# Substitutions in a minibinder against a cyclophilin-like protein

The target is a cyclophilin-like domain-containing protein from Micrococcales, and the binder is a 71-residue minibinder.

Target sequence: MTTNSSEATRIVLEIEGVEVTAHLDGSATSASLLAWLPLTLPFRDMGGQEKLADLGDALSLDGAPSRSDARSRTIGYYSPARSLVLYYEYVGAFAGIVPLGSFDDVEPVRDLADGTHVTLRLATHSTSAFAKGPHHDNS

Starting binder: QRIRRNLEFLQENFGFVVDPREFFEELFGEDVEFDDVLNYLRHALDPEDYKYMRRHVSEEDLRELYDYYFN

The predicted pose of the binder on its target:
């Protein structure tokens, strides 16, 4: 098993004051998205299956699959159109789908109205306070 | 005839390229199936433009263009 890395990163999708916990995997594609956070983007529905937003620039495809399906609650990247995608239904395999991670609650995403801005941000905003080691460095 | 008309419409209104097979191979890094092309168009065009395109070029017409250029 090659997943002993703890590279999964907790993020938050902020939707009109509602926070949805999500996670990005340790892929190079996800890392390139993380480097741009926080991002605020307008999303629109496509096909009754997914909400998408244009990123304006490309993410890394190093090591990315050329083709994938997407389950409900998948965060994905559609490389040919440079779209960030929140899937809320199963989408069959297409070239260009790159899974990035998952989000925990489908209903706020399914209920998004077209043009609603979603902010993606690191969950660590509320943990900016540093913690000392177990014995405190008070020497 | 019909292929030429549909290709000209797509080129003039949506900027479609002269060599669609080469375009999609460069874009995806491999040959793609018709469903991949259709999915790309749904993503690449905003909804209003996609709807307008489909009023003039049916899915069957798009498949005919695909078969002509990819087969």
């Amino acid at each position: 098993m090659t997943t002993n890395s703890s590279e999964a990163t907790r993020i938050v999708l902020e939707i009109e004051g509602v926070e949805v916990t999500a996670h990005l995997d340790g892929s190079a594609t996800s890392a390139s998205l993380l480097a741009w956070l926080p991002l605020t983007l307008p999303f629109r529905d496509m096909g009754g299956q997914e909400k998408l937003a244009d990123l304006g620039d490309a993410l890394s495809l190093d090591g990315a699959p050329s083709r994938s399906d997407a389950r409900s609650r998948t965060i994905g990247y559609y490389s040919p159109a440079r779209s960030l995608v929140l899937y809320y239904e199963y989408v069959g395999a297409f070239a260009g789908i790159v899974p990035l991670g998952s989000f925990d609650d489908v209903e706020p995403v399914r209920d998004l109205a077209d043009g609603t801005h979603v902010t993606l941000r690191l969950a660590t905003h509320s943990t900016s306070a540093f913690a000392k080691g177990p014995h405190h460095d008070n020497s | 005839q019909r292929i030429r008309r549909n290709l000209e419409f797509l080129q003039e209104n949506f900027g479609f390229v002269v060599d669609p097979r080469e375009f999609f191979e460069e874009l995806f890094g491999e040959d793609v199936e018709f469903d991949d092309v259709l999915n790309y168009l749904r993503h690449a065009l905003d909804p209003e433009d996609y709807k307008y395109m489909r009023r003039h070029v049916s899915e069957e017409d798009l498949r005919e263009l695909y078969d002509y250029y990819f087969n």

Two binder helices cover most of the site. From helix 2, L27 and F28 lie against target P80. From helix 3, D36 pairs with target R67, while N39, Y40, R42 and H43 face a largely nonpolar surface that includes target M46, Y78 and F94.

All structures and binding outcomes here are computed estimates, and none has been measured. Each candidate is built on and compared with the reference, the best design so far.

## D36T

Binder D36 forms a salt bridge with target R67 and rests against target A95, hydrogen bonding to its backbone. Threonine is predicted to weaken binding sharply, and no reliable complex emerges. Shorter and uncharged, it probably cannot serve both partners as the carboxylate does.

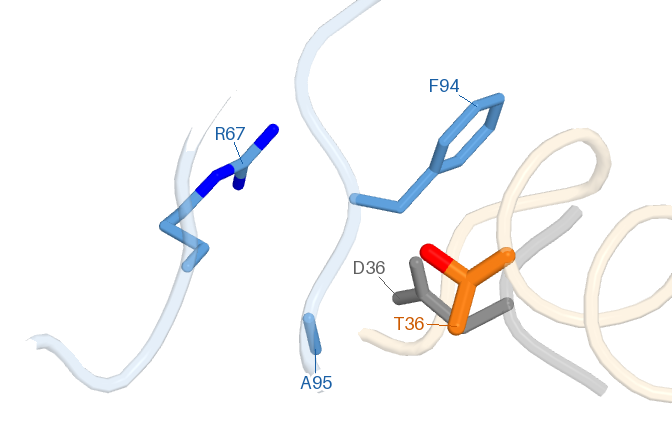
D36T near target R67, F94 and A95, with the old side chain gray, the new one orange and target residues blue. Each close-up shows one of several predicted models, with close polar atoms joined by dashes; the text follows the consensus of the predictions, so the two can differ.

## F28L

In helix 2, binder F28 contacts target P80, A95 and G96. Leucine leaves predicted binding about the same, so the reference stays. It loses target G96 but keeps the other two, suggesting that this patch does not require an aromatic ring.

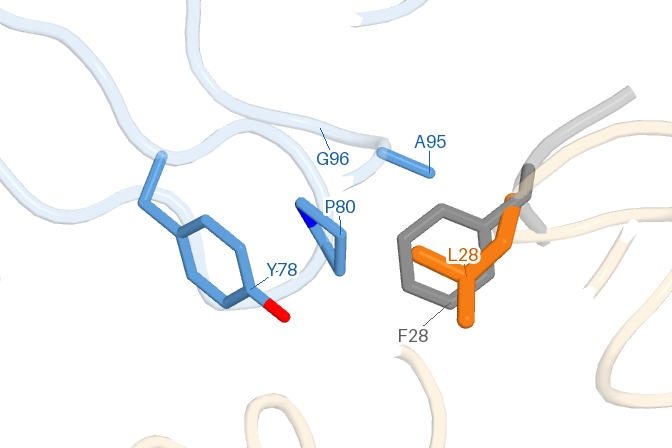
F28L beside target Y78, P80, A95 and G96.

## E30W + H43D

Binder E30, in a loop, grazes target S66, while H43 lies against target M46, L52 and Y78 and hydrogen bonds to target E50. The pair is predicted to weaken binding. The binder docks differently, and neither new residue holds a contact. Aspartate may be repelled by target E50, though its effect cannot be separated from the tryptophan's.

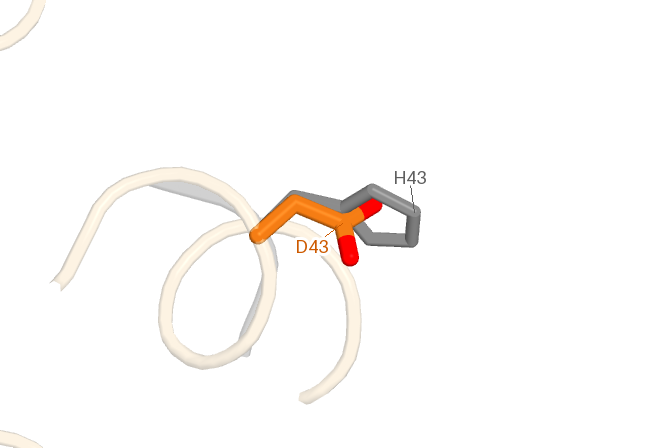
H43D, with the old binder overlaid on the new pose and no target residue close enough to draw.

## F28L + N39Y

Leucine again replaces binder F28 at target P80, A95 and G96, and tyrosine replaces N39, whose only partner is target F94. This candidate is predicted to strengthen binding and becomes the reference.

Y39 reaches target M46, E50, Y78, V91, F94 and I97, and hydrogen bonds to target E50 and Y87. L28 keeps target P80 and A95. Since F28L alone is neutral, the gain likely comes from tyrosine, whose ring can fill a nonpolar pocket while its hydroxyl satisfies the polar groups there.

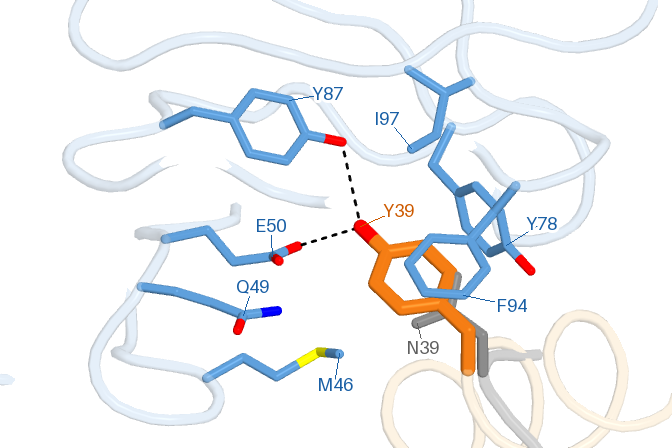
N39Y among target M46, E50, Y78, Y87, F94 and I97.

## E33Y + D36V + H43V

Binder loop residue E33 brushes target R67, the salt-bridge partner of D36. H43 contacts target M46, E50, L52 and Y78, with a backbone hydrogen bond to target R44. Predicted binding weakens greatly. The binder shifts, leaving all three positions without stable partners, and losing the salt bridge is one plausible cause.

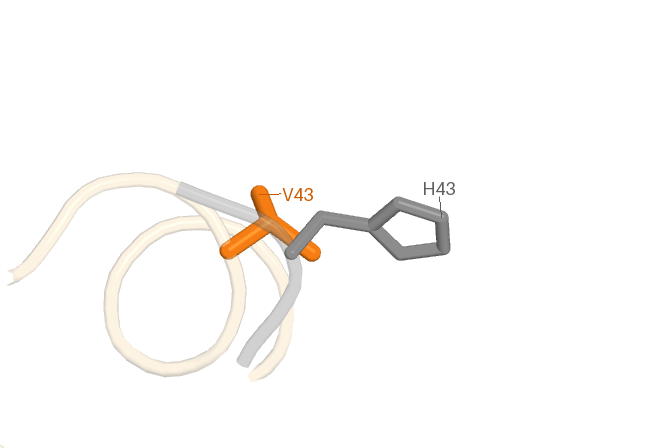
H43V, with the old binder superposed on the new pose and no target residue within drawing range.

## H43A

Here the only substitution is at binder H43, the helix 3 residue touching target R44, M46, E50, L52 and Y78. Alanine is predicted to strengthen binding and is carried forward.

A43 retains target M46 and Y78 and the backbone bond to target R44, but gives up target L52 and E50. Binder L45 gains its own backbone bond to target R44, while Y39 loses target V91. A smaller side chain may let the helix settle better, which would outweigh the lost contacts.

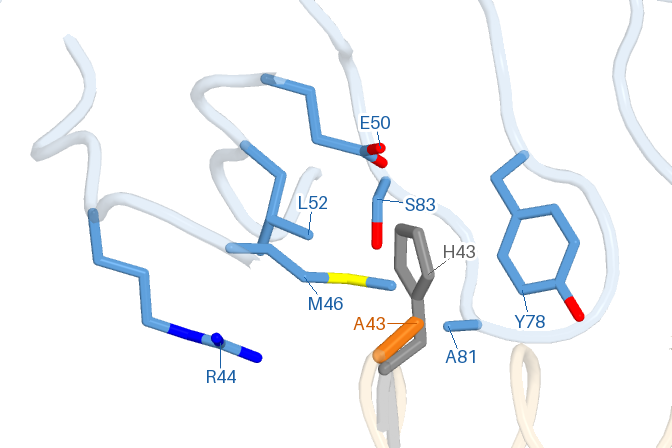
H43A near target R44, M46, E50, L52 and Y78.

## L28N + D35G + P47I

Binder L28 touches target P80 and A95, D35 in helix 3 meets target F94, and P47 in helix 4 leans on target R44. Together, the substitutions are predicted to weaken binding. N28 and I47 have no lasting contacts, and G35 only skims target F94. Lost packing could explain this, as could glycine loosening the helix.

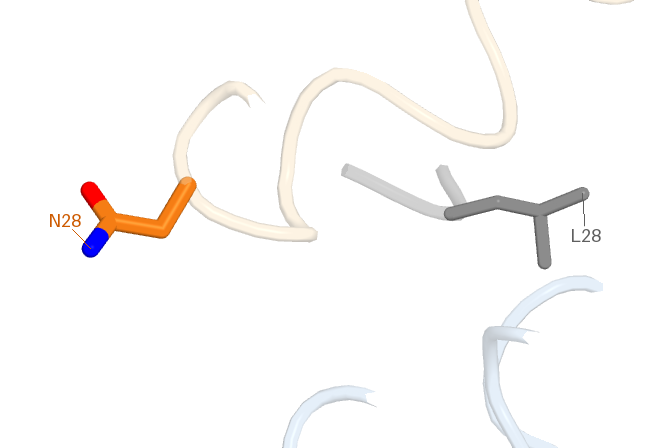
L28N, with the old binder laid over the new pose and no target residue near enough to show.

## L27V

Binder L27 rests on target P80 from helix 2. With valine, predicted binding is essentially unchanged, and the reference keeps leucine. The shorter side chain hardly reaches the proline, so close packing here seems to contribute little.

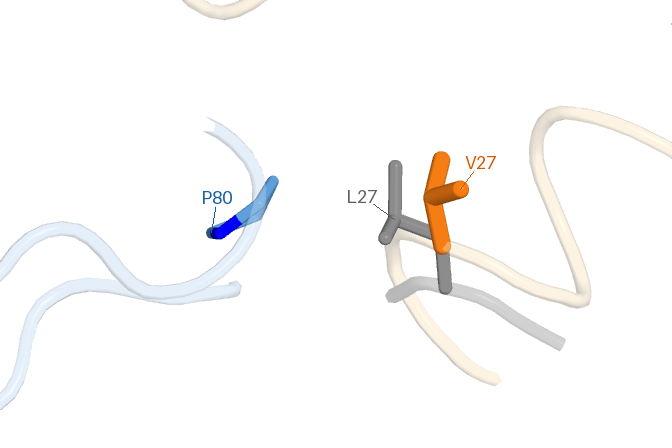
L27V next to target P80.

## L28V + D36I + A43I

Binder L28 contacts target P80 and A95, D36 bonds to target R67 and A95, and A43 meets target R44, M46 and Y78. The combination is predicted to weaken binding severely, and the binder cannot be placed with confidence. Removing the carboxylate may be enough to explain this, although the other substitutions could add to it.

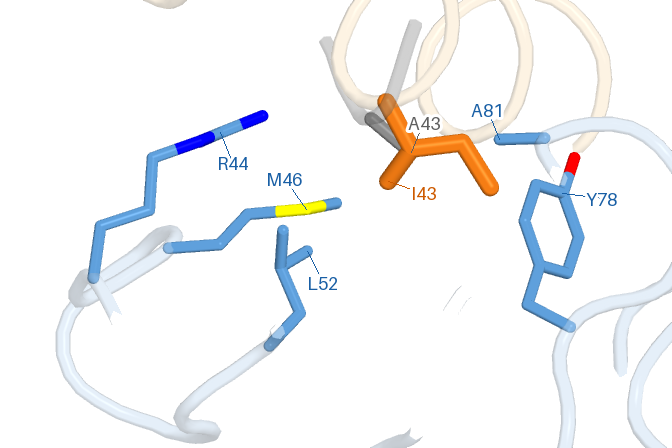
A43I, overlaid on the earlier pose near target R44, M46, L52, Y78 and A81.

## D36F

Phenylalanine replaces binder D36, the partner of target R67 and the A95 backbone. Binding is predicted to weaken drastically, with no dependable pose. Aromatic rings can stack against arginine, but this one apparently cannot make up for a salt bridge and a hydrogen bond.

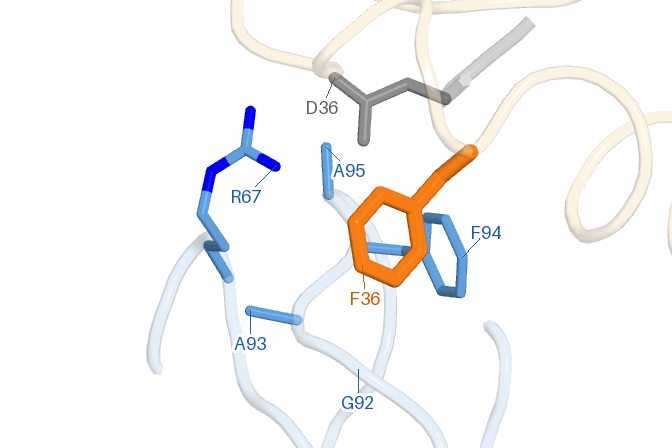
D36F, placed on the earlier pose beside target R67, G92, A93, F94 and A95.

## Y40M

In helix 3, binder Y40 spans target Y78 and P80. Methionine weakens predicted binding. It keeps target Y78 but loses P80, suggesting that a broad, flat ring covers this surface better than a flexible chain.

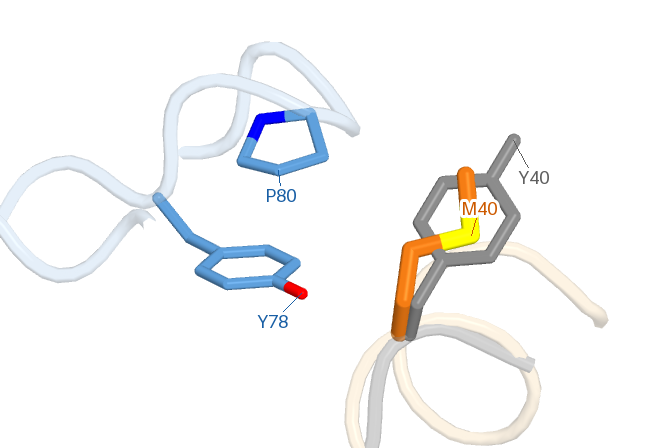
Y40M with target Y78 and P80.

## D36G + Y40L + A44I

All three sit in binder helix 3: D36 bonds to target R67 and A95, Y40 covers target Y78 and P80, and A44 just reaches target A81. Predicted binding is far weaker, and no convincing complex forms. This fits the other losses of D36, without isolating any one substitution.

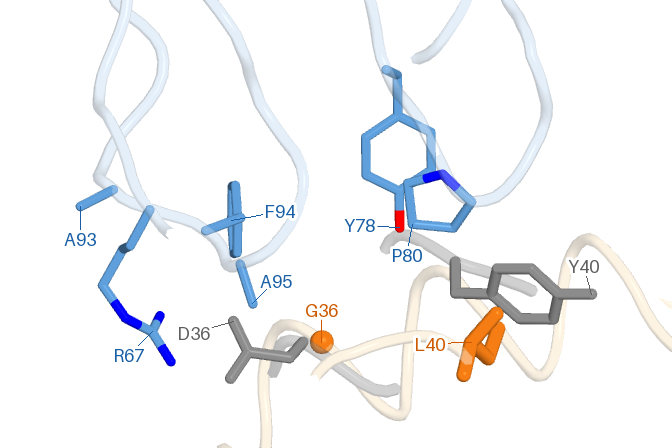
D36G and Y40L, overlaid on the earlier pose near target R67, Y78, P80, F94 and A95.

## Q1S + V18E + R42H

Binder Q1 and V18 lie in loops with no regular target contact, and R42 in helix 3 touches target M46. The trio is predicted to strengthen binding, and all three enter the reference. H42 still touches target M46, while S1 and E18 remain off the interface. The contacts do not explain the gain or show which substitution supplies it.

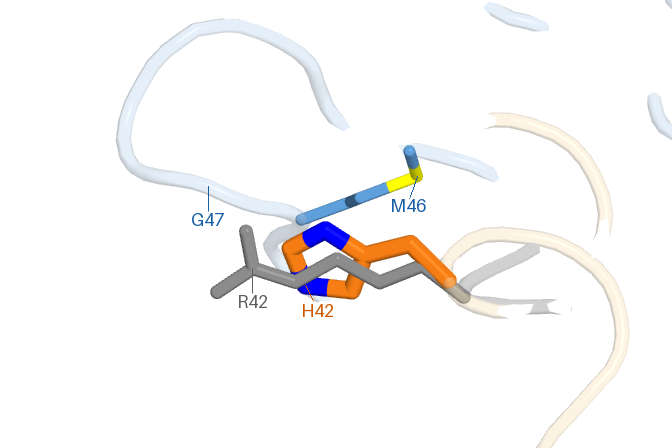
R42H beside target M46 and G47.

## L28V + A44E + P47G

Binder L28 lies on target P80 and A95, A44 grazes target A81, and P47 meets target R44. This set is predicted to weaken binding.

V28 keeps only target A95, E44 skims target R44, P80 and A81, and G47 scarcely reaches target R44. Binder D35 also loses target F94. New contacts, from binder F23 and F24 to target P80 and a hydrogen bond from E30 to target S66, apparently fail to repay the lost packing.

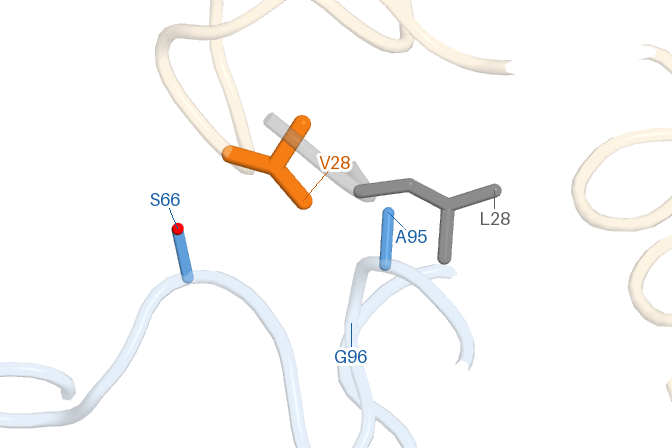
L28V near target S66, A95 and G96, with the old binder overlaid on the new pose.

## D36F

Phenylalanine is tried on the updated reference, where binder D36 still engages target R67 and A95. Once more, predicted binding weakens greatly and the pose is uncertain. The three newly adopted substitutions do not appear to lessen the need for aspartate.

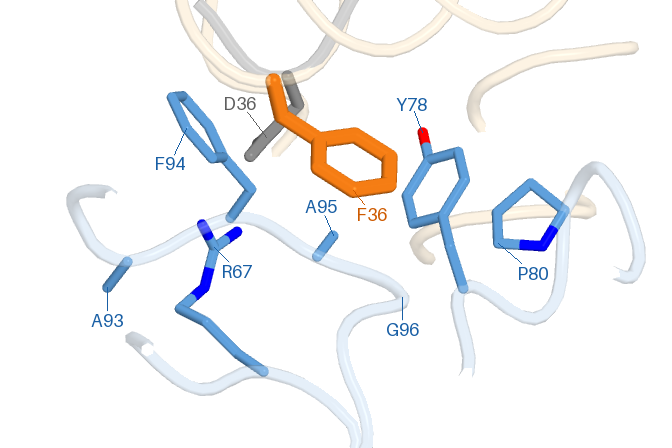
D36F, laid onto the earlier pose among target R67, Y78, P80, F94 and A95.

## Y39L + H42F + L45M

Binder Y39 fills the pocket by target E50 and Y87, H42 touches target M46, and the loop backbone at L45 bonds to target R44. These substitutions are predicted to weaken binding steeply. The binder adopts another pose in which none of the three holds a contact. Leucine's inability to make tyrosine's hydrogen bonds is a likely contributor.

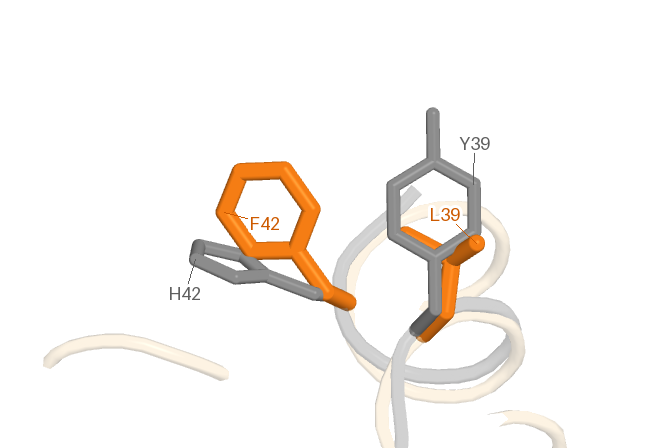
Y39L and H42F, with the old binder overlaid on the new pose and no target residue in drawing range.

## L27E + E48K

Binder L27 contacts target P80, whereas E48 in helix 4 has no consistent partner. Weaker binding is predicted. E27 only brushes the proline, and K48 stays unengaged. Valine at 27 gives up similar packing without penalty, so the altered charge at either position may be responsible.

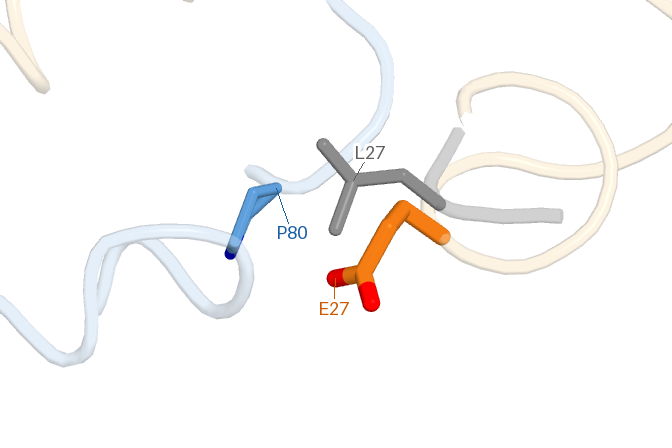
L27E beside target P80.

## D31L + D35G + L45V

Binder loop residues D31 and L45 make backbone hydrogen bonds to target R67 and R44, respectively, and D35 touches target F94. This candidate is predicted to weaken binding markedly, leaving no trustworthy pose. Backbone bonds depend on local shape, which the new side chains or a glycine in the helix may disturb.

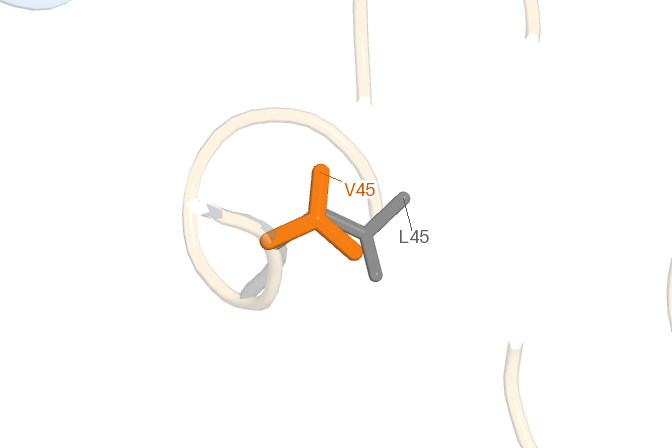
L45V, superposed on the earlier pose with no target residue close enough to show.

## Y39M + H42E + A43I

Binder Y39 occupies its pocket, bonding to target E50 and Y87. H42 touches target M46, and A43 meets target R44, M46 and Y78. Predicted binding weakens by a wide margin.

M39 keeps only target M46, Y78 and F94, with neither hydrogen bond. E42 retains target M46, and I43 adds target L52. Binder Y40 gains a backbone bond to target Y78, but L45 loses its bond to target R44. The emptier pocket and renewed bulk at 43 may both contribute.

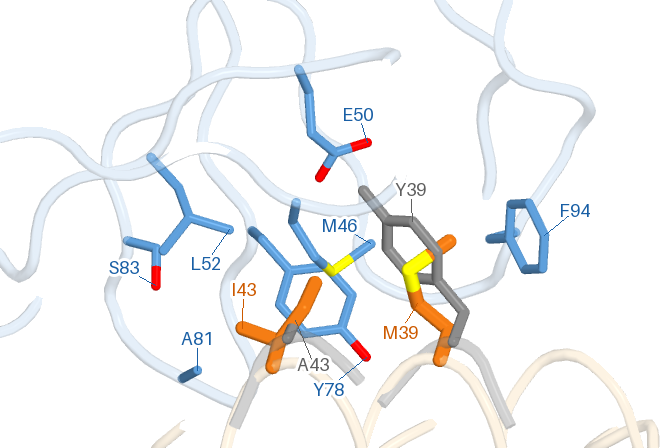
Y39M and A43I among target M46, E50, L52, Y78 and F94.

## The final design: Q1S + V18E + F28L + N39Y + R42H + H43A

The best design carries these six substitutions. Its interface is modelled with confidence, and it is predicted to bind far more strongly than the starting binder.

Final binder: SRIRRNLEFLQENFGFVEDPREFFEELLGEDVEFDDVLYYLHAALDPEDYKYMRRHVSEEDLRELYDYYFN

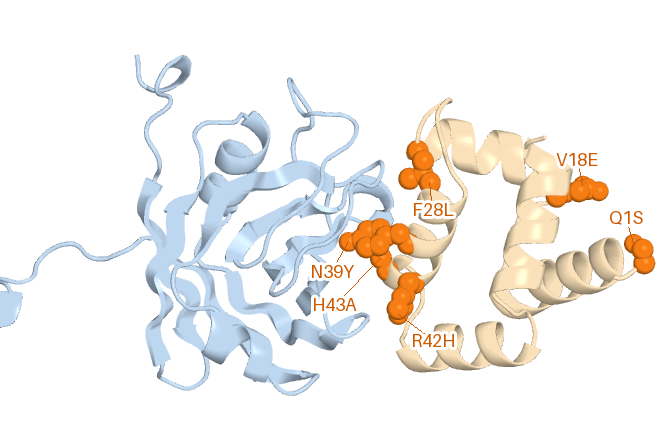
The final complex, with the target pale blue, the binder pale orange and side chains that differ from the start as orange spheres.

## What this target wants from a binder

The predictions favor two anchors on binder helix 3: aspartate at 36, pairing with target R67 and the A95 backbone, and tyrosine at 39, filling the pocket and hydrogen bonding to target E50 and Y87. Beside them, they favor a small residue such as alanine at 43, and tyrosine over methionine at 40.

On helix 2, nonpolar side chains near target P80 have some latitude in size: leucine or valine at 27, and phenylalanine or leucine at 28. Binder S1, E18 and H42 are favored as a group, with their separate roles unresolved.

The clearest thing to avoid is replacing D36 with an uncharged residue. Less directly, because the evidence comes from combined substitutions, the predictions disfavor aliphatic residues at 39, polar ones at 27 or 28, and glycine at 35. They also argue against disturbing binder D31, L45 and P47, which meet the target's R67 and R44.